# Interface edits in a nanobody against DNA polymerase III subunit chi

The nanobody covered a surface of Piscirickettsiaceae DNA polymerase III subunit chi made up of several strands, the helices and loops flanking them, and the N-terminal segment. Nothing was tested in the laboratory: all structures and effects on binding were computed.

Target sequence: MNTNAMPSDTPDVLFYVLNSSDLASRQHFVCKLVQKIWQQNRHCDICCHHPAELTALDEAIWLFKPEAFIPHAIAQNPPAPIQLWFDQVDRPCHDILVNLHPDFQTYFQSYQRTIEVLDQSPELIQRGRDRWRRYQSLGFDPVLHKIP

Starting nanobody: EVQLVESGGGLVQPGGSLRLSCAASGFPFDDFTMSWVRQAPGKGLEWIGRIDPFGFTDYNPSLKSLVTISRDNSKNTLYLQMNSLRAEDTATYYCARRRPVDLLTPTGTRGLAYWGQGTTVTVSS

The two are predicted to dock like this:
């Protein structure tokens, strides 16, 4: 099964493409991802660009399901298992990166897994296509998950 | 059940062309990157190339000028066009689906998980 020309799966890259097009639905899906990450005893950095979106996501994680306790913080030291970052990650956890930033994050290679969360908005459709090709050009084999 | 069925193999003269097909069923074909691999008699597996859900292709550099991979998502079918065939292209050709990886999959999981039965191409004068 192993060939010298085959693209690497490590670190891996996952694309989640939502059927919705609004921010609230995208952030709700991120809460679901974060809950699963925490339940697996994994750590996660979430990179955001807009302070208002960061604040809304922080609150959404806090309020996600009454029984869900997801330990998270904004750029805390020592780090919480789930960390939110504005614009760039200063202290990477090196486990899972959730990229919600409009820019491509070249430091993704220091993580075991990178997750792109996209939707049906025109901006995110185009961003997704550009990022998919960018990961492939760097020798990665991204995986697509369409979310109904 | 995931099924991949290759067809279109046969005997072809050197310099000839051939198009192989792979009929896929049992999974959402248009969501998966698909690959072609081959195995010459007595040799190991050789990766030919892949095509992703959006139609972008990557090829084994040693084969890039000889092959073209395409897909028809409406027919759940993967294609391999081969040109300028040589005796060393004699092999059993397989289509393959990448191993599924989701949030729950351990990091470092790689490779192809499902293979068809293969179709044999013989290049001889």
């Amino acid at each position: 099964m192993n060939t010298n020309a085959m693209p690497s799966d490590t670190p891996d890259v996952l694309f989640y493409v939502l059927n919705s097009s609004d921010l609230a639905s995208r952030q709700h899906f991120v809460c679901k991802l974060v809950q699963k990450i925490w339940q697996q005893n994994r750590h996660c950095d979430i990179c955001c660009h807009h302070p208002a979106e960061l604040t809304a996501l922080d609150e959404a994680i806090w309020l996600f399901k009454p029984e869900a306790f997801i330990p998270h913080a904004i750029a805390q030291n020592p780090p919480a298992p789930i960390q939110l970052w504005f614009d760039q990650v200063d202290r990477p956890c090196h486990d899972i990166l959730v990229n919600l930033h409009p820019d491509f994050q070249t430091y993704f290679q220091s993580y075991q897994r990178t997750i792109e969360v996209l939707d049906q908005s025109p901006e995110l459709i185009q961003r997704g296509r550009d990022r998919w090709r960018r990961y492939q050009s760097l020798g990665f084999d991204p995986v697509l998950h369409k979310i109904p | 059940e995931v099924q991949l069925v290759e067809s279109g193999g046969g005997l072809v003269q050197p310099g000839g062309s051939l198009r192989l097909s792979c009929a896929a069923s049992g999974f959402p074909f248009d969501d998966f990157t698909m690959s072609w691999v081959r195995q010459a008699p007595g040799k190991g597996l050789e990766w030919i190339g892949r095509i992703d859900p959006f139609g972008f292709t990557d090829y084994n550099p040693s084969l890039k000028s000889l092959v073209t991979i395409s897909r028809d998502n409406s027919k759940n079918t993967l294609y391999l066009q081969m040109n300028s065939l040589r005796a060393e292209d004699t092999a059993t050709y397989y289509c393959a689906r990448r191993r599924p990886v989701d949030l729950l999959t351990p990091t470092g999981t790689r490779g192809l998980a499902y293979w068809g039965q293969g179709t044999t191409v013989t290049v001889s004068s």

Each variant was compared with its parent, the best design at that point. All edits were to the binder.

## T33→F

T33→F was predicted to weaken binding to the target. The CDR1 threonine had only grazed target D141 and P142, and the variant could not be placed reliably. A phenyl ring was probably too bulky for the space beside this target loop.

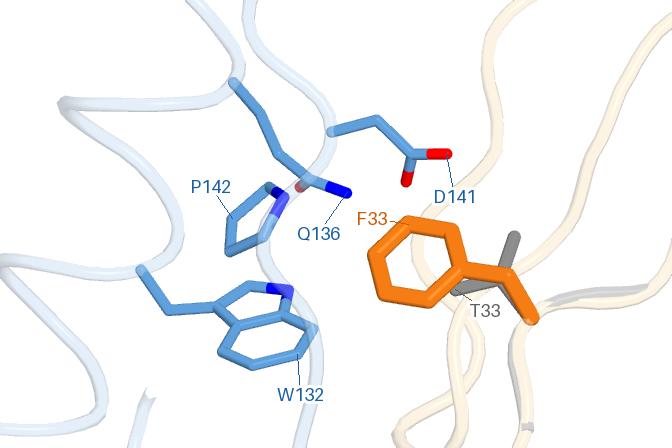
T33→F on the parent's pose, with the old side chain gray, the new one orange, and target W132, Q136, D141 and P142 blue. Dashes in these pictures mark polar contacts in a single prediction; the text follows the consensus of the predictions, so the two can differ.

## R98→N

With R98→N applied, predicted binding was reduced. In CDR3, R98 had formed a salt bridge with target D141, hydrogen-bonded to its backbone and rested against target V143. The variant had no dependable pose, and a short, neutral asparagine presumably lacked the reach and charge for these contacts.

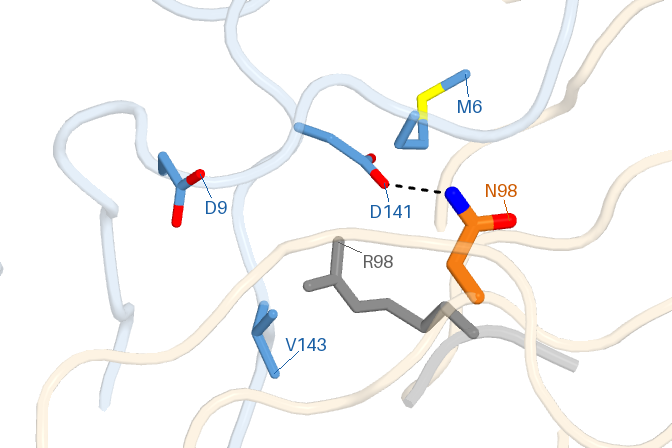
R98→N beside target M6, D9, D141 and V143.

## R50→F and P53→R

For the variant with R50→F and P53→R, the computed strength of binding shrank. In CDR2, R50 had paired with target D141 and touched P7, while P53 had lain against target W132 and L144. The new arrangement was uncertain, and either the lost salt bridge or the long, charged replacement for proline could have been responsible.

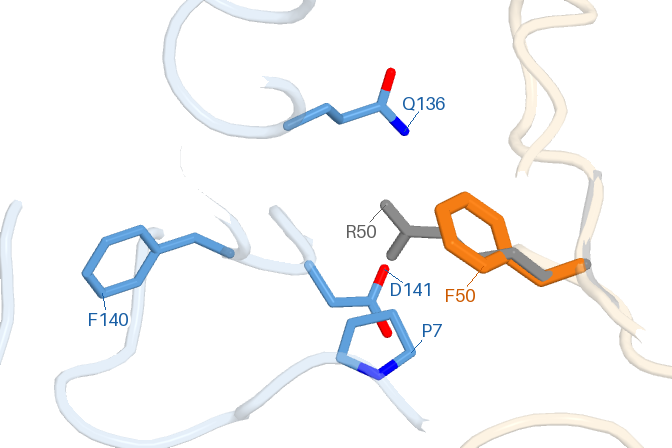
R50→F on the parent's pose, with target P7, Q136, F140 and D141.

## L103→D

On this prediction, L103→D would make binding weaker. The CDR3 leucine had nestled against L33, K36 and I37 of a target helix, its backbone hydrogen-bonded to target Y16 and R113. No convincing complex emerged, plausibly because burying a carboxylate in this largely nonpolar site was costly.

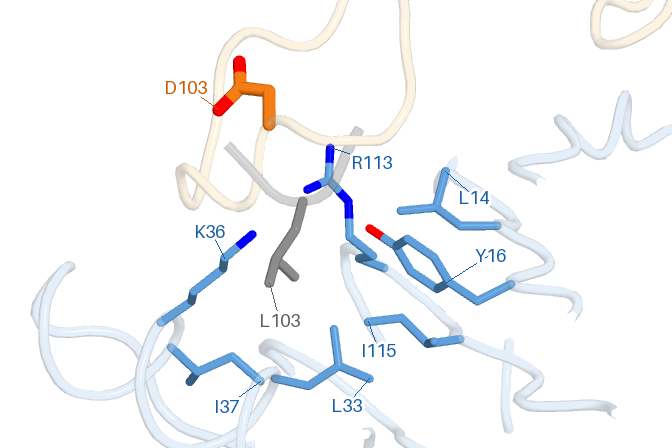
L103→D among target Y16, L33, K36, I37 and R113.

## D102→H

The computation for D102→H gave weaker binding. D102 in CDR3 had made only glancing contact with target L14, Y16, R113 and H145, and the variant's placement was unresolved. These contacts did not explain the loss.

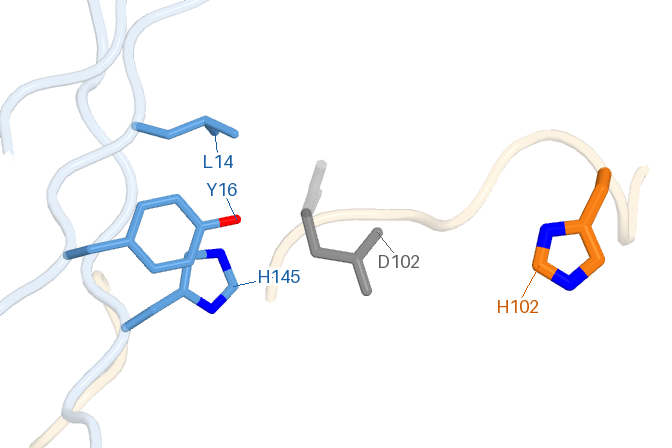
D102→H on the parent's pose, with target L14, Y16 and H145.

## T107→E

T107→E weakened modelled binding to the target. The CDR3 threonine had sat against target Q112 and R113. The glutamate could not be positioned with confidence, but its charge may have been unwelcome near target D12.

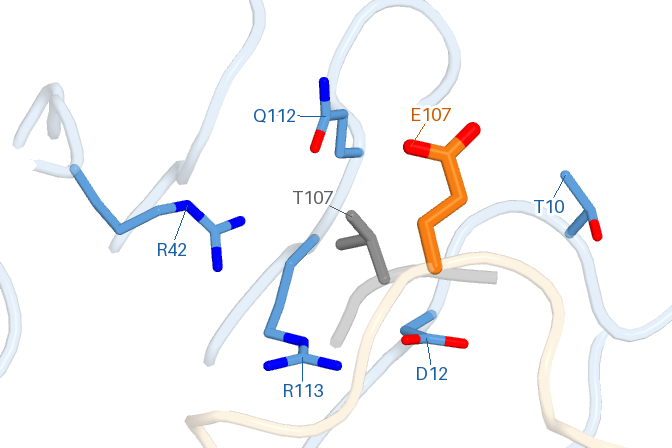
T107→E near target D12, R42, Q112 and R113.

## T107→E and G111→F

With T107→E and G111→F applied together, binding was predicted to fall. T107 had contacted target Q112 and R113, whereas G111, also in CDR3, had merely brushed target D9. No reliable pose was obtained. The phenylalanine did not rescue the glutamate edit, and its own effect remained unclear.

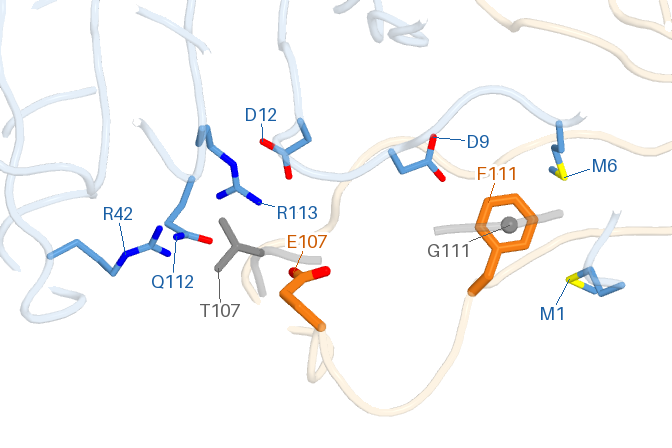
T107→E and G111→F on the parent's pose, with target D9, D12, Q112 and R113.

## F54→V

For the F54→V variant, predicted binding strength declined. The CDR2 phenylalanine had packed against W132 on a target helix. The new geometry was uncertain, but valine was probably too short to replace the contact between the two aromatic side chains.

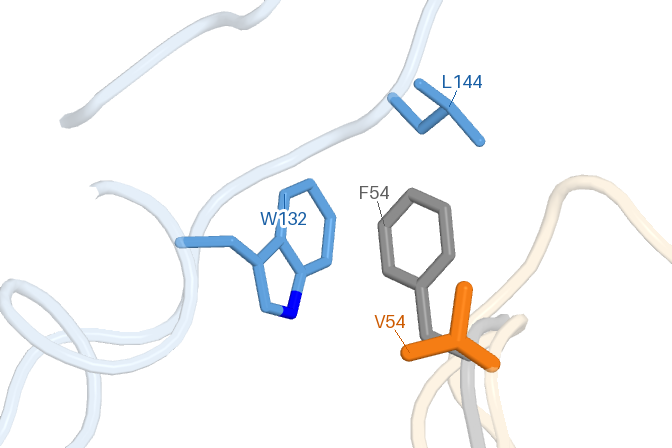
F54→V on the parent's pose, with target W132 and L144.

## T107→P

As modelled, T107→P would make binding stronger. Threonine had lain against target Q112 and R113, whereas proline met R42 and Q112, and binder R110 gained a contact with target T10. Proline may have steadied CDR3 while offering a compact, uncharged surface to this patch of mixed charge. The variant became the parent.

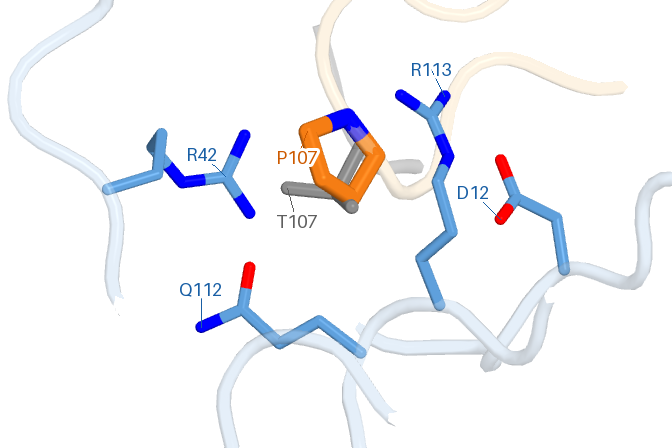
T107→P near target D12, R42, Q112 and R113.

## L112→I

The computation for L112→I showed essentially unaltered binding. The CDR3 leucine had touched target M1, but isoleucine found no lasting partner, and binder R110 lost its contact with target T10. Both contacts seemed to matter little, and the parent was retained.

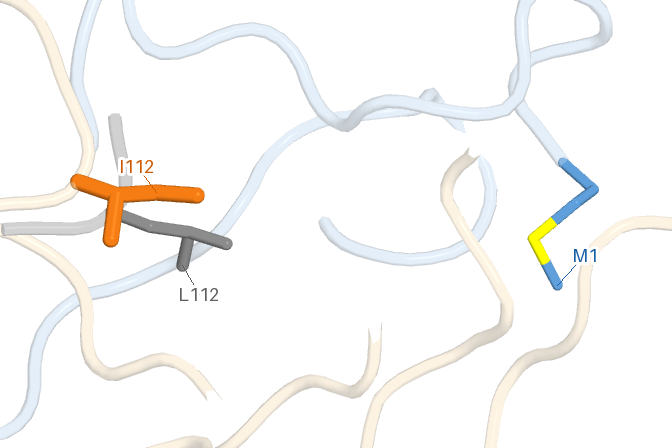
L112→I beside target M1.

## P53→V

P53→V left predicted binding about the same. Valine kept proline's contact with target W132 but not with L144. Binder R50 gained a hydrogen bond to the backbone of target Q136, while binder R110 parted from target T10. Another small nonpolar residue apparently sufficed here, but the edit was not carried forward.

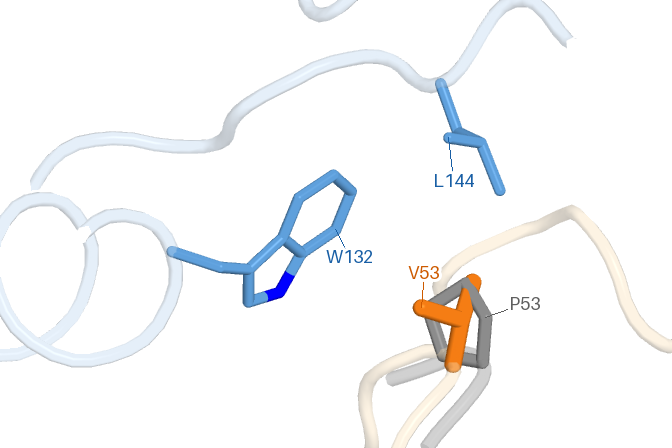
P53→V beside target W132 and L144.

## D52→S

With D52→S applied, predicted binding was greatly enhanced. The CDR2 aspartate had touched and hydrogen-bonded to target W132 and Q136, and serine kept only the packing against W132. However, binder R50 gained a hydrogen bond to the backbone of target Q136, and binder F56 gained contacts with target R129 and W132.

The smaller, neutral residue probably let CDR2 settle against the helix, which would have outweighed the lost hydrogen bonds. This variant, which also carried P107, became the parent.

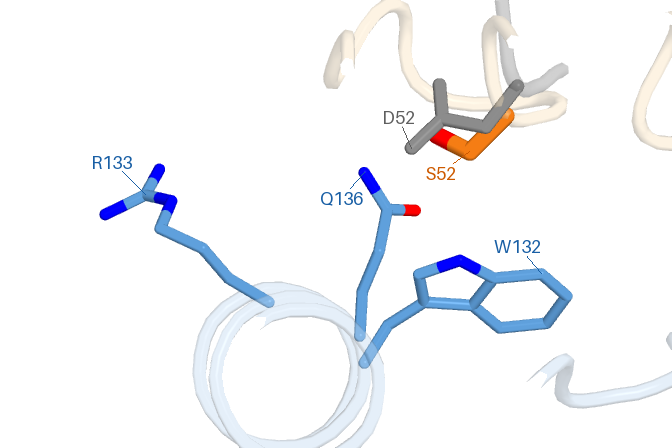
D52→S beside target W132, R133 and Q136.

## P107→E

For the P107→E variant, computed binding strength shrank sharply. Proline had rested against target R42, Q112 and R113. Glutamate formed salt bridges with both arginines but also came close to target D12 and D95. Repulsion from these acids, perhaps with the loss of proline's rigidity, appeared to outweigh the new pairings.

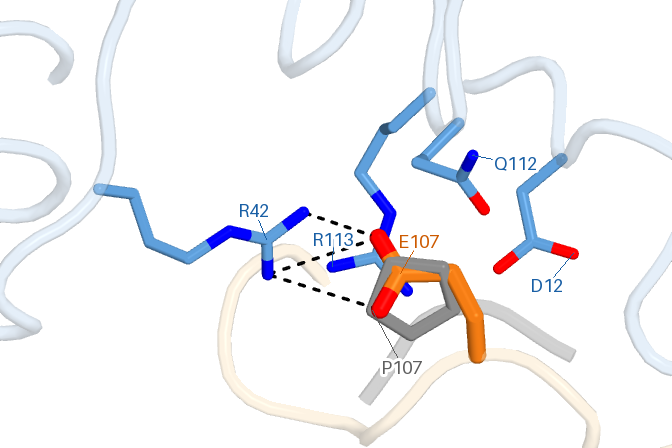
P107→E near target D12, R42, Q112 and R113.

## L104→D and R110→G

On this prediction, L104→D and R110→G together would make binding stronger. In CDR3, L104 had simply leaned on target Q40, whereas aspartate hydrogen-bonded to it and formed a salt bridge with target K36. Glycine gave up the arginine's salt bridge with target D9 and scarcely reached that residue.

The new polar contacts may have outweighed this loss, although neither edit was examined alone. Both were carried into the new parent.

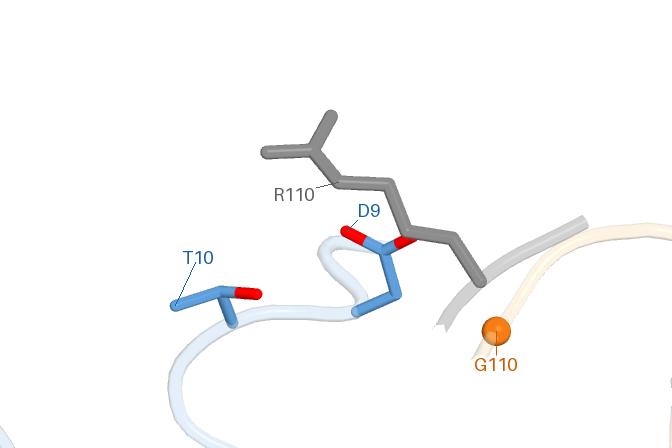
R110→G beside target D9 and T10.

## R50→N

The computed result for R50→N was weaker binding. Arginine had lain against target P7 and Q136, hydrogen-bonded to the backbones of Q136 and F140, and paired with D141. Asparagine only skimmed P7 and D141. New contacts from binder T33 to target D141 and from binder L45 to target M1 apparently could not replace that network.

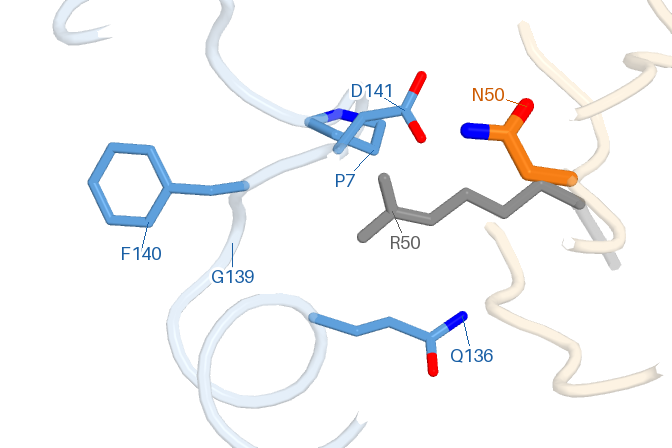
R50→N among target P7, Q136, F140 and D141.

## T33→Y

T33→Y was predicted to weaken binding severely. Threonine had lightly touched target W132, D141 and P142, and no trustworthy pose was found with tyrosine. As with phenylalanine, crowding was the likely cause, suggesting that sparse contact did not mean spare room.

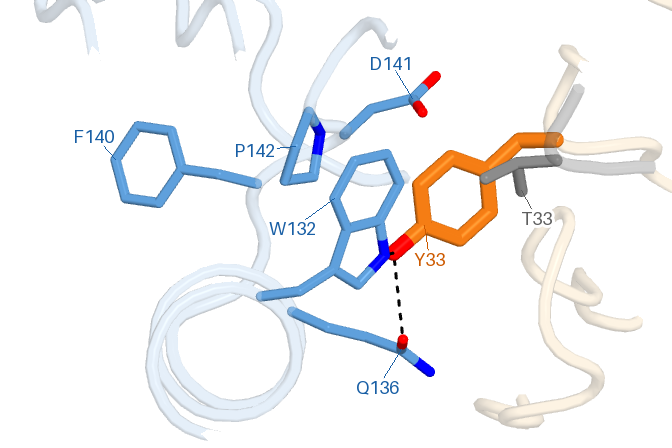
T33→Y among target W132, Q136, D141 and P142.

## S52→F and D58→S

With S52→F and D58→S applied, modelled binding was greatly reduced. Residue 52 exchanged its contact with target W132 for Q136 and D141, while residue 58, also in CDR2, lost its hold on Q136. Binder R50 lost its hydrogen bonds to the target backbone and binder P53 left target L144, although binder T33 and F56 gained contacts with target D141 and Q136, respectively.

The large ring may have displaced CDR2, but the effects of the two edits could not be separated.

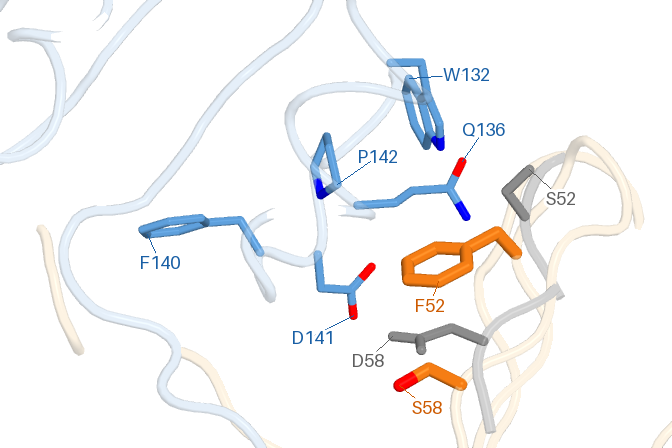
S52→F and D58→S with target W132, Q136, F140 and D141.

## D31→E

For the D31→E variant, predicted binding strength dropped. Both acids lay against target L144 and K146 from CDR1, but only aspartate formed a salt bridge with K146. The extra methylene probably carried the charge out of position.

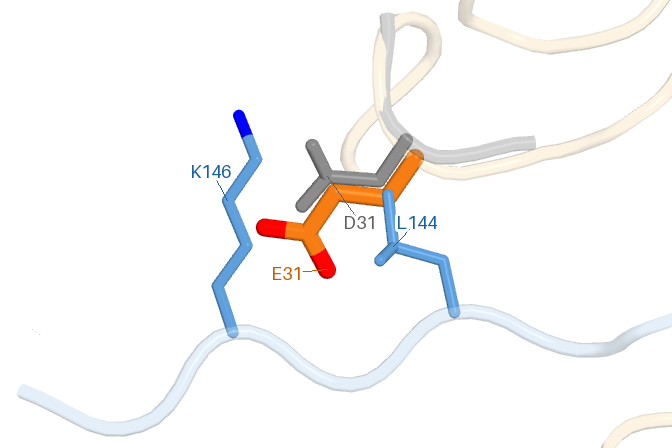
D31→E beside target L144 and K146.

## The best design and what the target favored

The best design carried D52→S, L104→D, T107→P and R110→G, and was predicted to bind far more strongly than the starting nanobody.

Final sequence: EVQLVESGGGLVQPGGSLRLSCAASGFPFDDFTMSWVRQAPGKGLEWIGRISPFGFTDYNPSLKSLVTISRDNSKNTLYLQMNSLRAEDTATYYCARRRPVDLDTPPGTGGLAYWGQGTTVTVSS

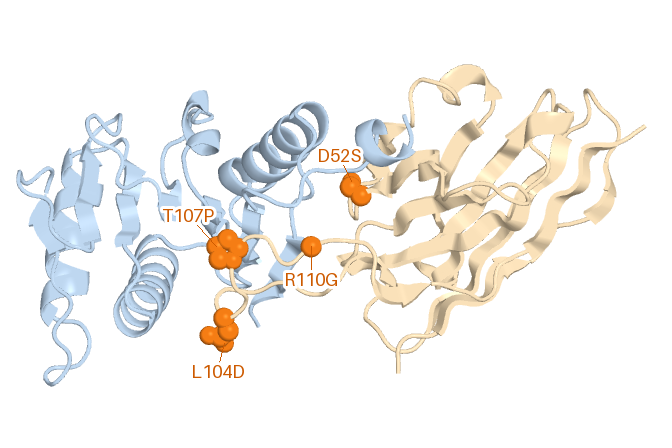
The final complex, with the target pale blue, the binder pale orange and the side chains that differ from the start as orange spheres.

The predictions favored long, positive arginines at binder positions 50 and 98 around target D141, and a short aspartate at 31 facing target K146. Against target W132, they favored a small, neutral serine at 52, proline or valine at 53 and an aromatic ring at 54, with binder F56 packing alongside.

Elsewhere in CDR3, they favored aspartate at 102, a hydrophobic leucine at 103 against target L33 and I37, and proline at 107. Aspartate at 104, facing target K36 and Q40, was favored in combination with glycine at 110.

The changes to avoid, on these predictions, were aromatic bulk at 33, acids at 103 or 107, a longer acid at 31, shorter side chains at 50, 54 or 98, and phenylalanine at 52 combined with serine at 58.